Scientist: The target is the transcription antitermination protein NusB: MTTENNKPPVKTANQRGAARLAAVQALYQMDIGGTGVLEVVAEYETHRLGQEIDGETYLKADASWFRSIVAGVVRDQTKIDPLIRQALQDDWSLARVDSTVRAILRAGTFELLERKDVPIAVIVTEYVEIAHAFFQEDEPKLVNAVLDRIAKQVRVPAVK

The starting minibinder, 64 residues long, is: MRELTEEEKERLRAMVKRFVKFLRKYGLLESLKTVRFFVRQQFFSEPEKFVFVWEEVKKVLASQ

Where do they meet?

Colleague: On a mostly helical face of NusB. The binder's first helix lies against target N14, G17, L21 and the stretch from E126 to Q136. Its second helix reaches target A22, Q25, Y28, Q29, Y44, H47 and T100. All the structures here, and every verdict on whether binding rises, falls or holds, are computed rather than measured. Each step is compared with the reference, the best design so far.

Scientist: With F19Y, F38Y and Q42L together, would the binder hold on more firmly?

Colleague: No, less firmly, by prediction. On the binder, Y19 gains hydrogen bonds to target Q25 and A133, and Y38 keeps much of the phenylalanine's packing. But L42 lacks the glutamine's amide and loses its hydrogen bonds to target Q25 and T100. That is a plausible cost, though the swaps can't be judged separately.

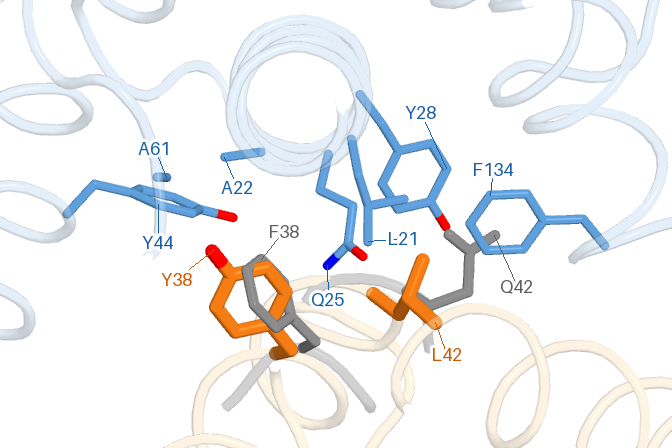
F38Y and Q42L near target L21, A22, Q25, Y28 and F134, with old side chains gray, new ones orange and target residues blue. These views use one predicted model apiece and draw its polar contacts as dashes; the description keeps to bonds found in a majority of the models.

Scientist: Rate F37M: helps, hurts, or neutral?

Colleague: It is predicted to hurt. In the second helix, F37 rests against target E43, Y44 and H47, while methionine reaches only Y44 and H47. A broad ring probably covers this patch better than a flexible chain.

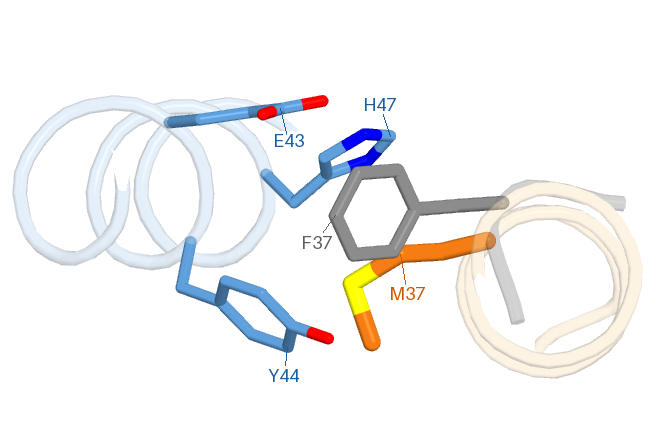
F37M beside target E43, Y44 and H47.

Scientist: If the reference acquires Q41N, which way does binding move?

Colleague: Upward in the model, so this becomes the reference. The shorter side chain still touches target Q25, but gives up packing on Y44 and a hydrogen bond to Q29. Elsewhere, binder R18 gains a hydrogen bond to the backbone of target F135, and binder F37 reaches target L49. The local losses don't explain a gain; perhaps the binder settles a little differently.

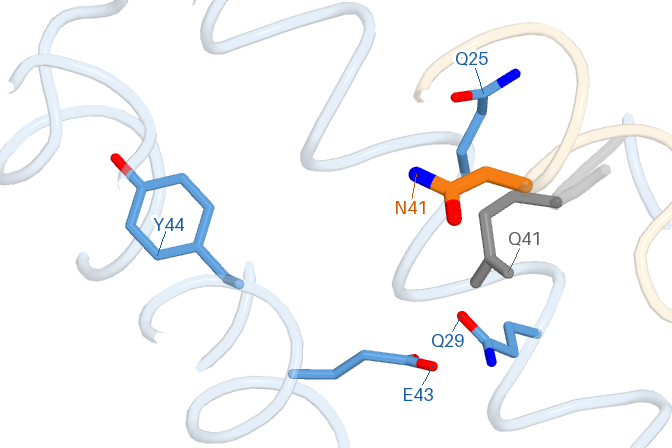
Q41N with target Q25, Q29, E43 and Y44.

Scientist: How does L28W stack up against the reference?

Colleague: Behind it in predicted binding. L28, in the loop between the binder's helices, touches target A18, and tryptophan adds G17, L21 and L59. Yet binder Q42 loses its hydrogen bond to target Q25, and binder Y26 its packing on target E126. The bulky ring may win its contacts by disturbing more useful ones.

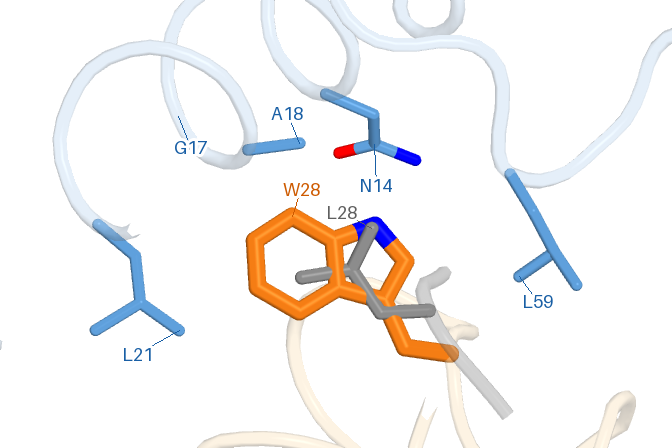
L28W among target G17, A18, L21 and L59.

Scientist: Can you tell me how binding shifts, if at all, with Y26N, K33E and F38I?

Colleague: The prediction shifts downward. Binder Y26 hydrogen-bonds to target E126 and E129, whereas the short asparagine only grazes N14 and G17. I38 keeps target L21 but loses A22, and E33 brushes target H47 where lysine had no lasting contact. Either lost ring could be responsible.

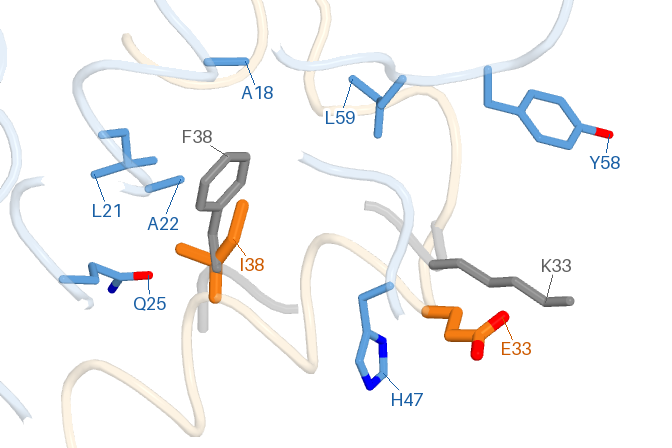
F38I and K33E near target L21, A22, Q25 and H47.

Scientist: Would Q42I give a firmer hold?

Colleague: No, a far weaker one is predicted, and the binder can't be placed reliably. In the reference, Q42 of the second helix hydrogen-bonds to target Q25 and T100 while lying against F134. Isoleucine's side chain can't make those bonds, which suggests this spot needs a polar tip.

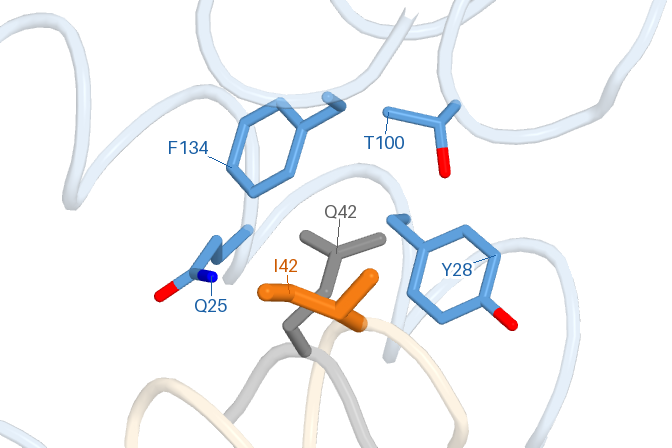
Q42I with target Q25, Y28, T100 and F134.

Scientist: What is your rating for L23I, T34N and R40Y together?

Colleague: They hurt badly in the prediction. Y40 gives up the arginine's salt bridge to target E43, I23 loses a faint touch on target L21, and N34 merely skims target I53. Binder Q42 also loses its bond to target Q25. No single swap can be blamed.

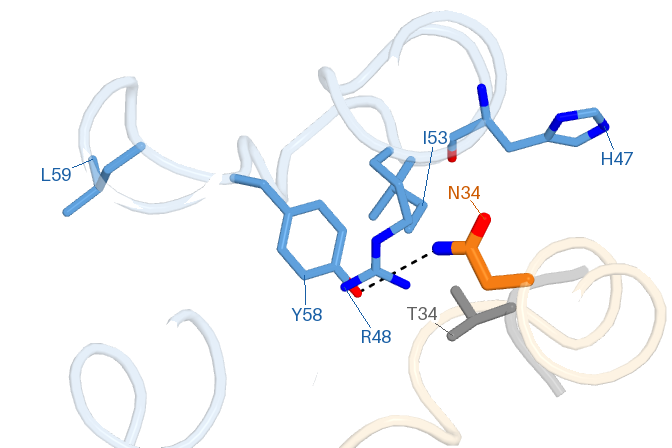
T34N near target H47, R48 and I53.

Scientist: Suppose the reference takes F22W. Where does binding go?

Colleague: Up, as modelled, and the swap is carried forward. F22, in the first helix, sits against target L21, E129, I130 and A133. Tryptophan keeps them all and extends to G17, where the lack of a side chain probably leaves room for a larger ring. Binder N41 also gains a hydrogen bond to target Q25, although the salt bridge from binder R40 and the contact with target L49 go.

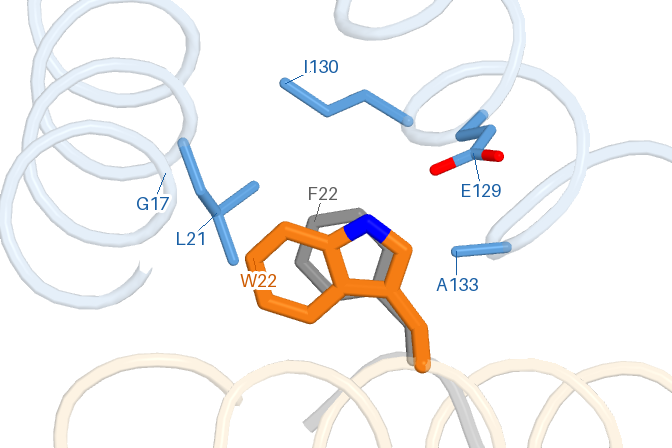
F22W against target G17, L21, E129, I130 and A133.

Scientist: How does a variant with L28V, F38T and E46H compare?

Colleague: It is predicted to fall far behind, with no dependable docking. In the reference, binder L28 touches target A18, F38 covers A18, L21 and A22, and E46 hardly meets Y28. A small, polar threonine would suit F38's hydrophobic patch poorly, but that swap isn't isolated here.

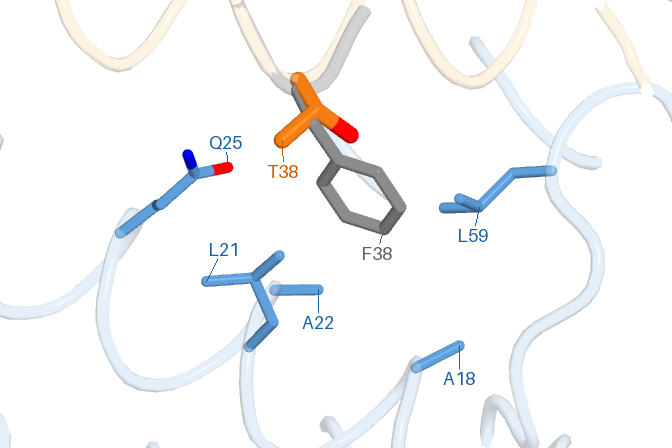
F38T with target A18, L21, A22 and Q25, the variant laid onto the earlier design's pose.

Scientist: Does binding shift with Y26K?

Colleague: Not appreciably in the model, so the reference keeps tyrosine. At the end of the first helix, Y26 hydrogen-bonds to target E126 and E129. Lysine loses those bonds but forms a salt bridge with E126 and still lies on G17. Beside these acidic residues, a positive charge seems a fair substitute for the hydroxyl.

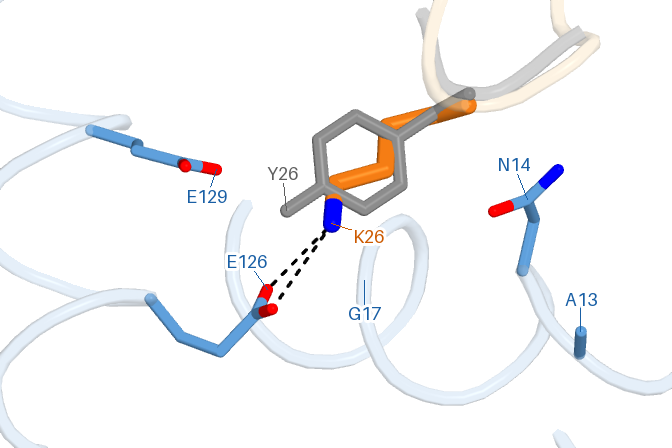
Y26K near target N14, G17, E126 and E129.

Scientist: Would the binder grip more firmly with G27D, L28Q and F37W?

Colleague: Yes, by prediction, and all three enter the reference. W37 keeps target Y44 and H47 and adds A22. In the loop, D27 only grazes target N14, as glycine did, and Q28 takes over leucine's contact with A18. Binder T34 gains a hydrogen bond to target Q51 and binder F44 reaches target G33, while Y26 loses its backbone bond to N14. The wider ring fits the lesson of F37M, but the credit belongs to the group.

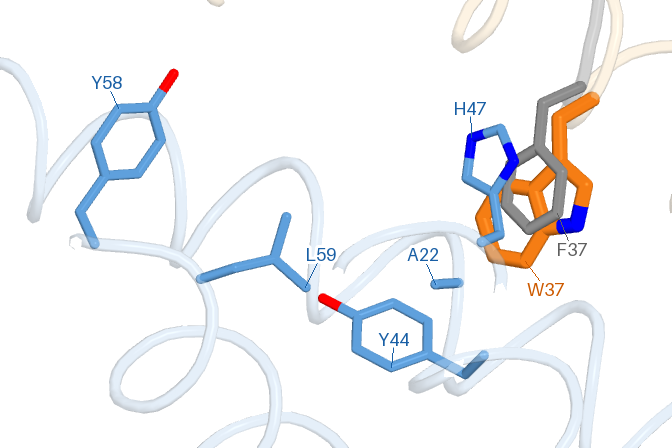
F37W against target A22, Y44 and H47.

Scientist: Does M15I help, hurt, or make no difference?

Colleague: It is expected to hurt a great deal. M15, in the first helix, lies against target F134, while isoleucine scarcely reaches F134 or A133. Binder Y26 also loses its hydrogen bond to target E129. Methionine's long, unbranched chain probably supplies the reach needed to meet that ring.

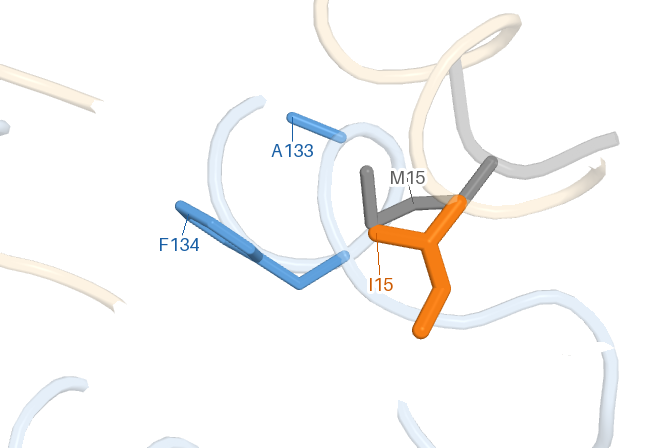
M15I beside target A133 and F134.

Scientist: If the reference picks up F38L, which direction does binding take?

Colleague: Steeply downward in the prediction, with no trustworthy pose. Binder F38 spreads over target A18, L21 and A22, and has a backbone hydrogen bond with Q25. Leucine is hydrophobic too, so the phenyl ring's size and flat shape seem to matter.

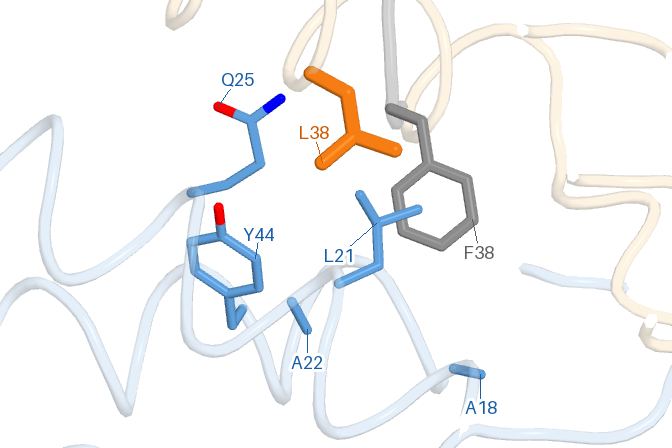
F38L with target A18, L21, A22 and Q25.

Scientist: Where does the combination of Q28L, T34I and Q42M stand against the reference?

Colleague: Far behind in modelled binding, and its placement is uncertain. L28 restores the original loop residue next to target A18. The other swaps remove polar groups: T34's hydroxyl, bonded to target Q51, and Q42's amide, bonded to target Q25 and T100. That agrees with Q42I, though it doesn't single out M42.

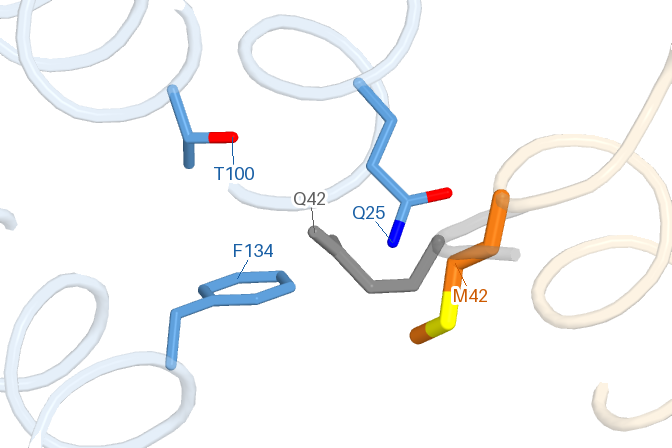
Q42M near target Q25, T100 and F134.

Scientist: What shift, if any, comes with A14S, S31T and E46R?

Colleague: A large predicted drop, without a credible bound arrangement. In the reference, binder A14 has no stable target contact, E46 only brushes target Y28, and loop residue S31 hydrogen-bonds to target Q51. Threonine keeps a hydroxyl, so these contacts don't explain the size of the fall.

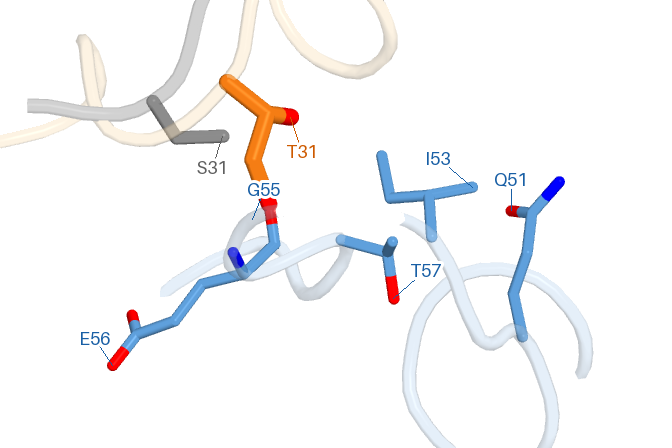
S31T near target Q51, I53 and G55.

Scientist: Would K25N, D27Y and K33I make the hold firmer?

Colleague: No, much looser by prediction, and the model settles on no convincing pose. Binder K25 forms a salt bridge with target E129, and K33 with target D54; neutral replacements can't. Y27 also adds bulk to the loop near target N14. The lost charge pairs are a reasonable suspect, but remain untested on their own.

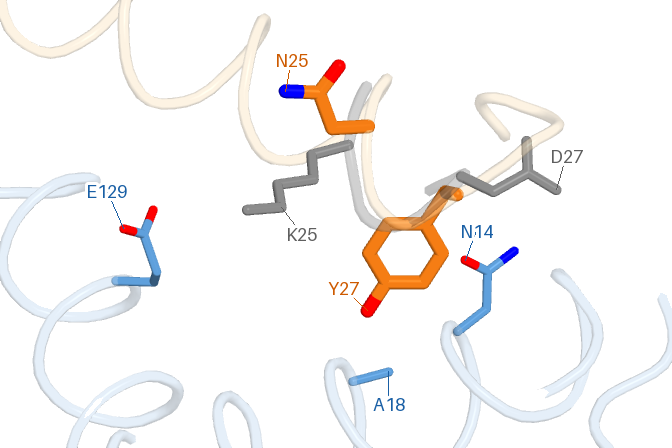
D27Y and K25N near target N14, A18 and E129.

Scientist: How would you rate Y26W?

Colleague: It hurts, according to the model. Tryptophan lies on target N14, G17 and E126 but loses tyrosine's hydrogen bonds to E126 and E129, despite a new bond from binder T34 to target H47. Since lysine held level, a polar link to these glutamates probably matters more than a ring.

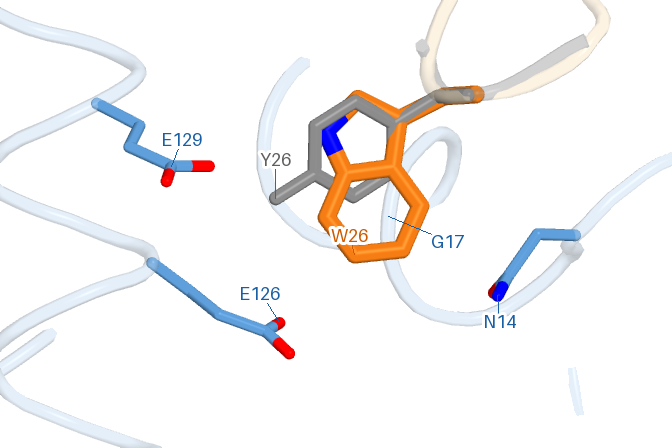
Y26W with target N14, G17, E126 and E129.

Scientist: Which design comes out best overall?

Colleague: The one carrying F22W, G27D, L28Q, F37W and Q41N. Its modelled interface is confident, and its predicted binding is far better than the start's. Its sequence is: MRELTEEEKERLRAMVKRFVKWLRKYDQLESLKTVRWFVRNQFFSEPEKFVFVWEEVKKVLASQ

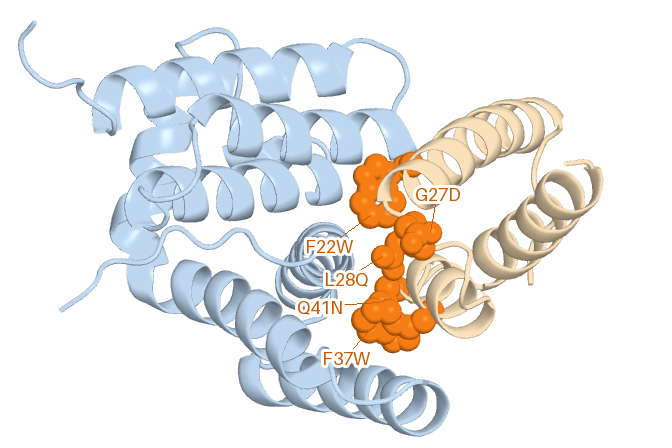
The whole final complex, with the target pale blue, the binder pale orange and side chains that differ from the start as orange spheres.

Scientist: So what does this target want from a binder?

Colleague: The predictions favor aromatic coverage held in place by specific polar links. For packing, they favor tryptophan at binder position 22 over target G17, L21 and I130, phenylalanine at 38 over A18, L21 and A22, a broad ring at 37 against Y44 and H47, and methionine at 15 reaching F134.

For polar links, they favor glutamine at binder position 42 for target Q25 and T100, tyrosine or lysine at 26 for E126, and asparagine over glutamine at 41. The best design also pairs binder K25 and K33 with target E129 and D54, and binder S31 and T34 with target Q51, though those positions changed only in groups.

The swaps to avoid, on these predictions, are hydrophobic replacements at 42, aliphatic chains in place of the rings at 37 and 38, isoleucine at 15, and tryptophan at 26 or 28, where added bulk comes with lost hydrogen bonds.